# Mutating a minibinder against a bacterial carboxypeptidase-like regulatory domain-containing protein

Target sequence: MLCITALSMTLVQAQERTYSGVVKGSDGQPIIGASVEVVGTTVGTSTGLDGDYTIKANQGSKIKFSFLGTKSVTVTAGGSTTINVTLEDDAMGLDEVVVVAFGSTKKKDLTG

Starting binder: SLSLKRKILRQFQAAAAEAAGADSEKREEIFRRVLDALPPHLREKLRRIRDQLIEIAEIEDEAEKRRRLREAQKDQQDLYREIFRLQ

All structures and outcomes described here are computed predictions, and none was verified by experiment.

## Step 1: Arg27Met + Gln76Arg

Arg27Met + Gln76Arg was predicted to be harmful to the starting binder. Arg27, in helix 2, had made a hydrogen bond to target Thr105 and a salt bridge to Asp109, which methionine cannot reproduce. Gln76, in helix 4, had grazed the target's Phe67, Leu68 and Phe102, possibly an awkward setting for a charge. The mutant could not be placed reliably, leaving both explanations open.

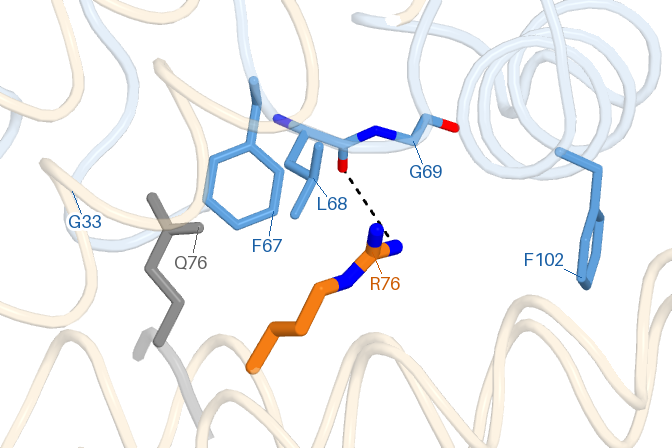
Gln76Arg near target Phe67, Leu68 and Phe102, with the old side chain gray, the new one orange and target residues blue. Only one of the repeated predictions is pictured each time, with dashes for its possible hydrogen bonds; a bond that most other predictions lack is treated as absent in the text.

## Step 2: Arg81Tyr

Arg81Tyr, in helix 4, gave a predicted loss. Arginine had rested against target Ile32 and Leu49, and with tyrosine the binding mode became uncertain. A rigid ring may have fitted these hydrophobic residues less well than arginine's flexible stem.

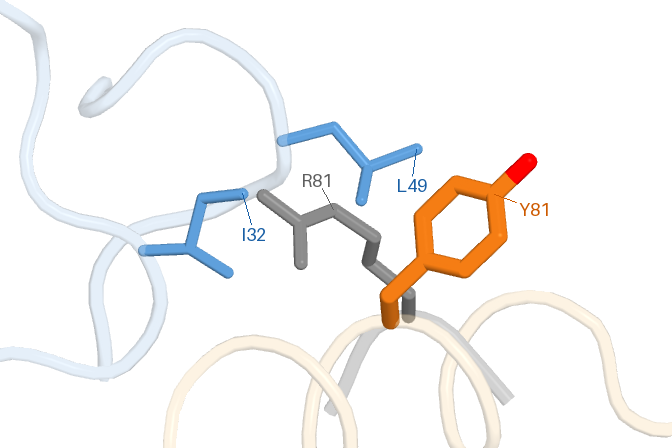
Arg81Tyr beside target Ile32 and Leu49.

## Step 3: Ala72Tyr + Phe84Leu

Ala72Tyr + Phe84Leu, both in helix 4, brought a large predicted loss. Ala72 had just reached target Leu68, while Phe84 had covered target Ile32, Gly48 and Leu49. No dependable complex emerged. Added bulk at 72, the missing ring at 84, or both could have been responsible.

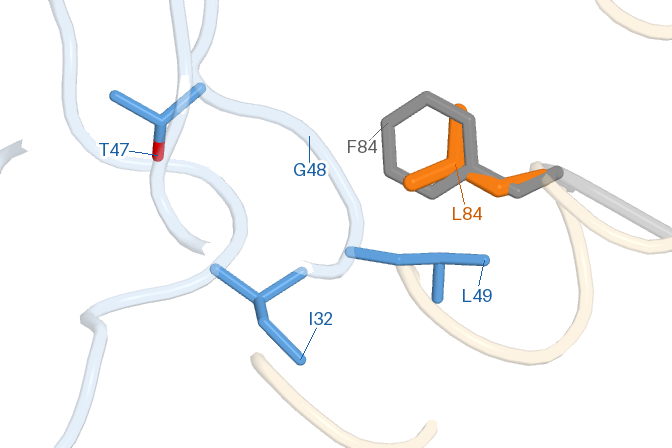
Phe84Leu near target Ile32, Gly48 and Leu49.

## Step 4: Lys65His + Tyr80Leu

Lys65His + Tyr80Leu, also in helix 4, was predicted to be very harmful. Lys65 had no lasting contact in the starting model, whereas Tyr80 lay against target Ile32 and Gly33. That made the lost ring the likelier cause, although the mutant's placement was too uncertain to tell.

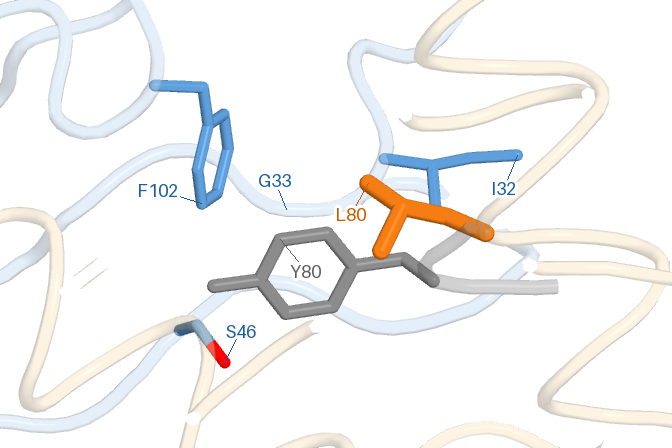
Tyr80Leu with target Ile32, Gly33, Ser46 and Phe102.

## Step 5: Phe12Leu + Ala72Lys

Phe12Leu + Ala72Lys was predicted to be harmless, but offered no advantage and was dropped. In helix 1, leucine gave up Phe12's contact with target Phe102, while Lys72 only brushed target Leu68, as alanine had. Binder Leu69 gained target Leu94 and binder Phe84 lost target Ile32, so the changes may have balanced out.

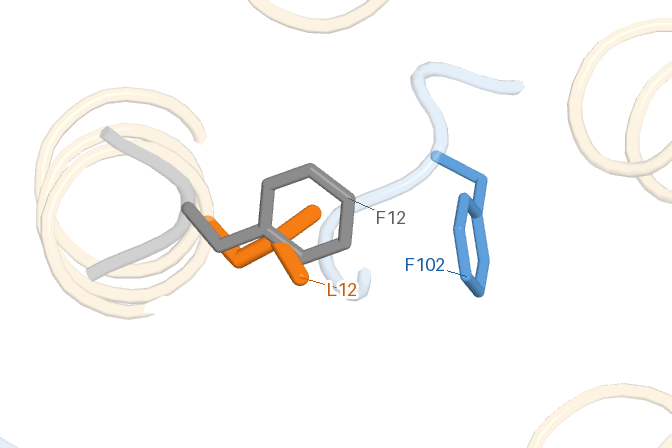
Phe12Leu beside target Phe102.

## Step 6: Ala22Leu + Glu62Asp

Ala22Leu + Glu62Asp left the prediction essentially unchanged and was not kept. Loop position 22 lost a faint contact with target Asp109, and position 62, in helix 4, gained one with target Ala91. Both appeared peripheral.

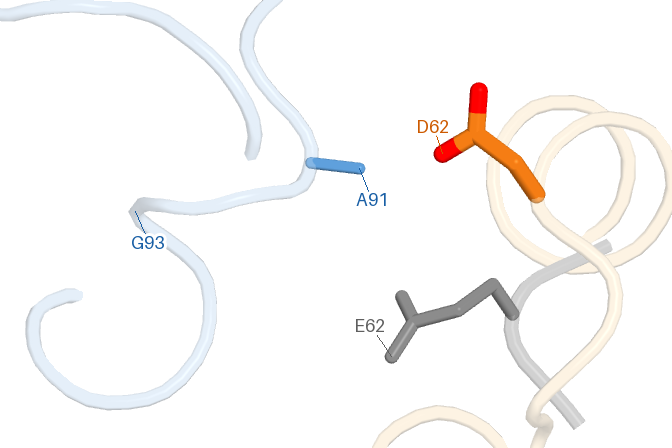
Glu62Asp near target Ala91 and Gly93.

## Step 7: Ala57Leu + Tyr80Leu

Ala57Leu + Tyr80Leu produced a large predicted loss, with no trustworthy binding arrangement. Ala57, in helix 3, had only skimmed target Val98. Two severe losses now shared Tyr80Leu, suggesting that branched leucine could not replace a flat ring over target Gly33, though neither step isolated it.

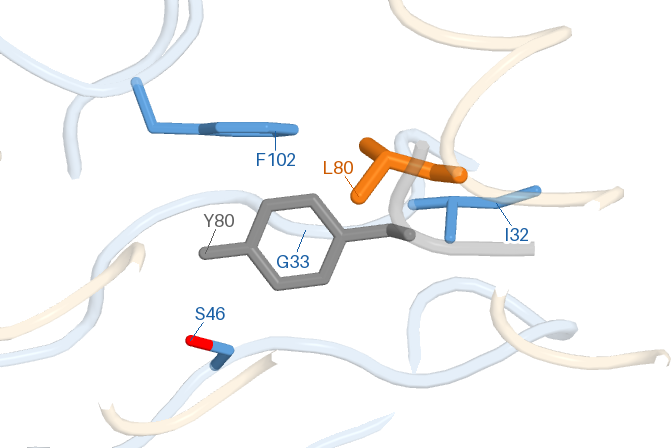
Tyr80Leu shown with target Ile32, Gly33 and Ser46.

## Step 8: Glu58Lys + Phe84Tyr

Glu58Lys + Phe84Tyr was predicted to be helpful and replaced the starting binder as the best design so far. Tyr84 preserved the packing against target Ile32, Gly48 and Leu49 and added a hydrogen bond to the Thr47 backbone. Binder Gln76 also settled against target Leu68. Position 58, in helix 3, made no persistent contact before or after, so the new hydroxyl was a plausible but unproven source of the gain.

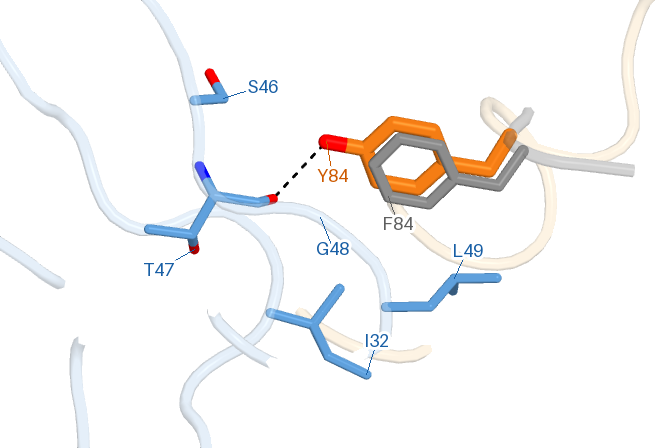
Phe84Tyr with target Ile32, Thr47, Gly48 and Leu49.

## Step 9: Gln13Val + Gln76Tyr

Gln13Val + Gln76Tyr yielded a predicted gain, and both mutations were carried forward. Val13, in helix 1, gave up a hydrogen bond to the target's Thr45 backbone but extended the packing from Gly44 and Thr45 to Ser46. Tyr76 gave up one to the target's Ala101 backbone and covered Phe67 as well as Leu68.

The binder shifted, bringing Ala57 against target Asp95 and Tyr80 against target Ile32, while Tyr84 lost its links to target Thr47 and Gly48. Better nonpolar packing may have outweighed the lost hydrogen bonds, but neither mutation could be credited alone.

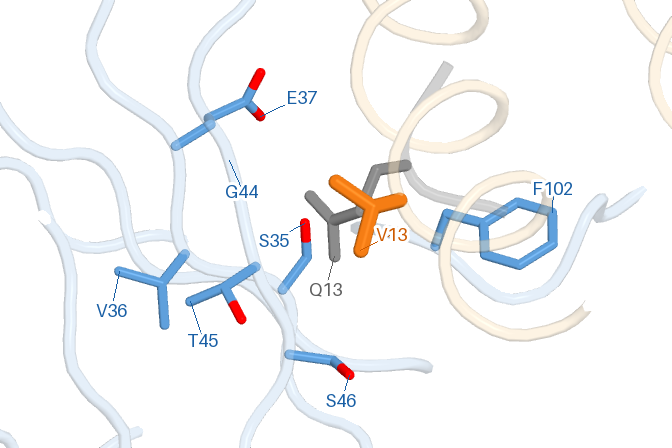
Gln13Val near target Gly44, Thr45 and Ser46.

## Step 10: Val13Met

Val13Met was predicted to be harmful, so valine stayed. Methionine still met target Gly44 and Thr45 but exchanged Ser46 for Ser35. Binder Tyr76 and Tyr84 even gained target Phe102 and Gly48, respectively. The contacts did not clearly explain the loss, though a compact side chain may suit this strand surface better.

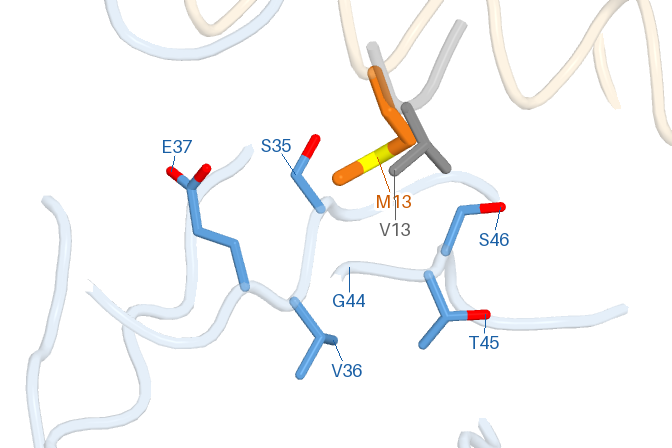
Val13Met with target Ser35, Gly44, Thr45 and Ser46.

## Step 11: Tyr80Phe

Tyr80Phe gave a predicted gain and joined the best design so far. Its own packing narrowed from target Ile32, Gly33 and Ser46 to Gly33 alone, and binder Ala57 left target Asp95. However, Tyr84 recovered its hydrogen bond to the target's Thr47 backbone and its contact with Gly48. Removing the hydroxyl while retaining the ring may have let this neighbor seat better.

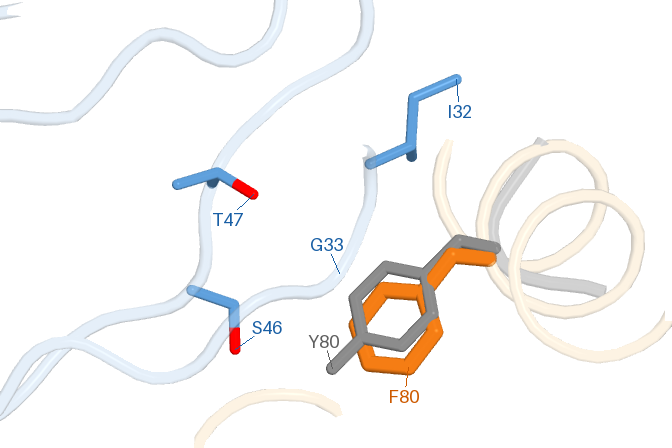
Tyr80Phe beside target Ile32, Gly33, Ser46 and Thr47.

## Step 12: Ile56Val + Lys65Arg

Ile56Val + Lys65Arg was predicted to be harmless but was not adopted. In helix 3, the shorter valine loosened contact with target Leu94. Lys65 by now touched target Ala91 and formed a salt bridge with Asp95. Arginine traded that bridge for a hydrogen bond to the Ala91 backbone.

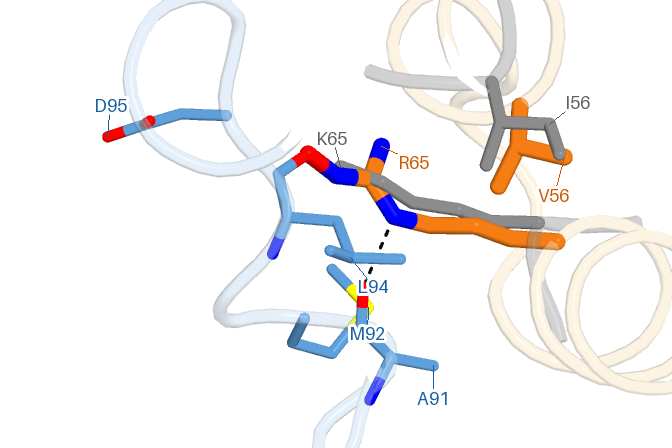
Ile56Val + Lys65Arg near target Ala91, Leu94 and Asp95.

## Step 13: Phe12Met + Ala17Lys

Phe12Met + Ala17Lys, both in helix 1, led to a predicted loss. Where alanine had scarcely reached target Glu37, Lys17 formed a salt bridge, along with a hydrogen bond to the target's Thr41 backbone. But Met12 lost target Phe102, the binder moved, and Lys65's bridge to target Asp95 broke. The new polar contacts apparently did not compensate.

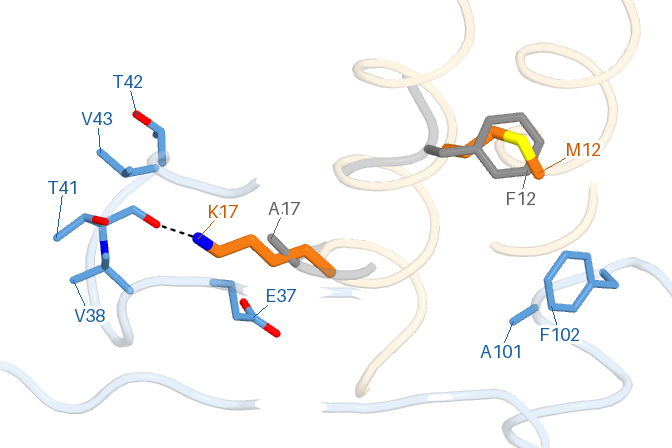
Phe12Met + Ala17Lys with target Glu37, Thr41 and Phe102.

## Step 14: Lys65Arg

Lys65Arg alone was predicted to be neutral, and lysine was retained. The salt bridge to target Asp95 again gave way to a hydrogen bond with the Ala91 backbone, seemingly an even exchange. Binder Ala19 also picked up target Val100.

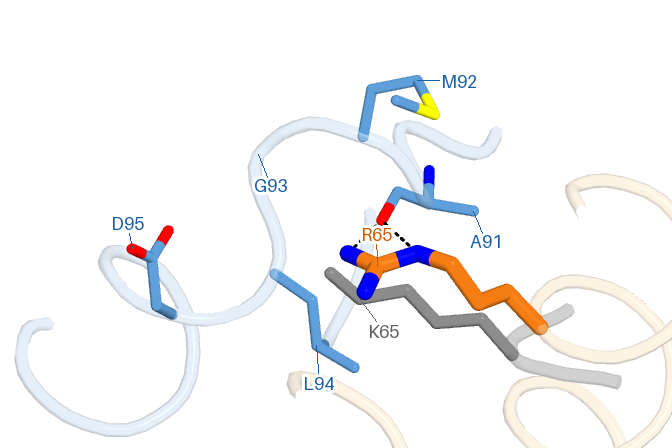
Lys65Arg beside target Ala91 and Asp95.

## Step 15: Val13Gly + Gln73Arg

Val13Gly + Gln73Arg was predicted to be very harmful. Glycine, which also tends to destabilize helices, removed most of the packing against target Gly44 and Thr45. In helix 4, Arg73 kept contact with the target's Phe67 and the Leu68 backbone hydrogen bond, added one to the Gly69 backbone, and turned a hydrogen bond with Asp89 into a salt bridge, but lost packing against Leu68.

The binder shifted, making new contacts with target Thr42 and Ala91, while Lys65 lost target Ala91 and Asp95 and Tyr84 lost target Thr47. Either mutation could have driven the loss.

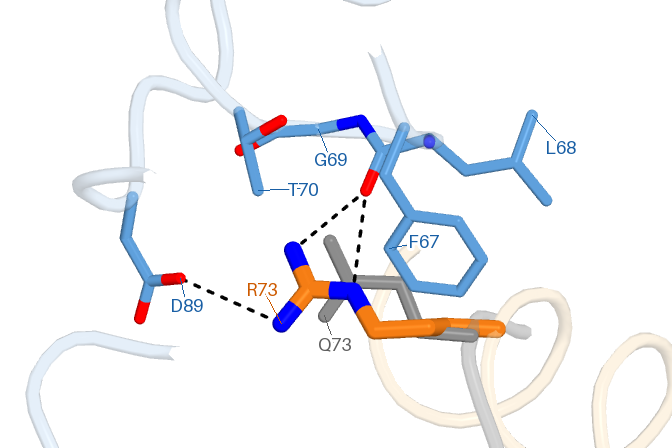
Gln73Arg with target Phe67, Leu68, Gly69 and Asp89.

## Step 16: Leu53Phe

Leu53Phe, in helix 3, resulted in a predicted loss. Leucine had spanned target Leu68 and Val100, whereas phenylalanine held only Leu68. Both are hydrophobic, so shape probably made the difference.

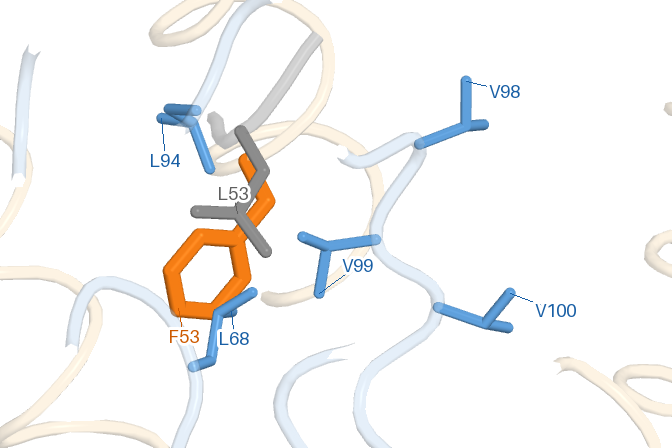
Leu53Phe near target Leu68 and Val100.

## Step 17: Leu46Val + Arg70Tyr

Leu46Val + Arg70Tyr was predicted to be harmful. Position 46, in helix 3, went from no stable contact to grazing target Phe102. In helix 4, Tyr70 lost arginine's salt bridge to target Asp89 and found no replacement. That seemed the likelier cause, though valine might also have weakened the binder's own helix.

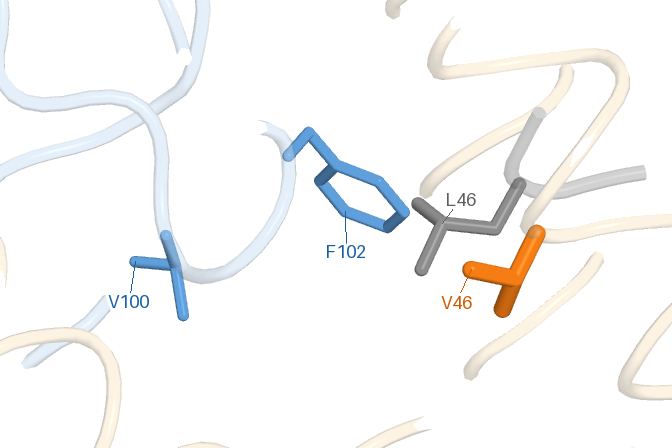
Leu46Val near target Val100 and Phe102.

## Gln13Val + Glu58Lys + Gln76Tyr + Tyr80Phe + Phe84Tyr

The best design overall came from step 11. It was a large predicted gain over the start and had a confidently modelled interface.

Final binder: SLSLKRKILRQFVAAAAEAAGADSEKREEIFRRVLDALPPHLREKLRRIRDQLIEIAKIEDEAEKRRRLREAQKDYQDLFREIYRLQ

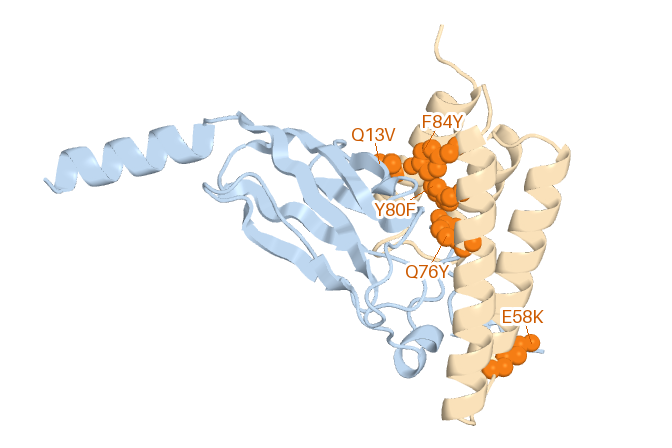
The final complex, with the target pale blue, the binder pale orange and side chains that differ from the start as orange spheres.

The predictions favored an interface carried mainly by binder helix 4, with three aromatic side chains: Tyr76 against target Phe67 and Leu68, Phe80 over target Gly33, and Tyr84 on target Gly48 and Leu49, hydrogen-bonded to the Thr47 backbone. Binder Gln73 and Gln77 bonded to the target backbone at Leu68 and Ile32, and flexible Arg81 lay against target Ile32 and Leu49. Positive charges completed this face, with Arg70 opposite target Asp89 and either lysine or arginine at binder position 65.

On the supporting helices, the predictions favored branched aliphatic residues: Val13 on target Gly44 and Thr45, and Leu53 between target Leu68 and Val100. They disfavored binder Met13, Phe53 and Tyr81 individually and, on paired evidence only, leucine at 80 or 84, glycine at 13 and removal of Arg70. Extra polar contacts brought no predicted benefit when established ones were lost alongside them.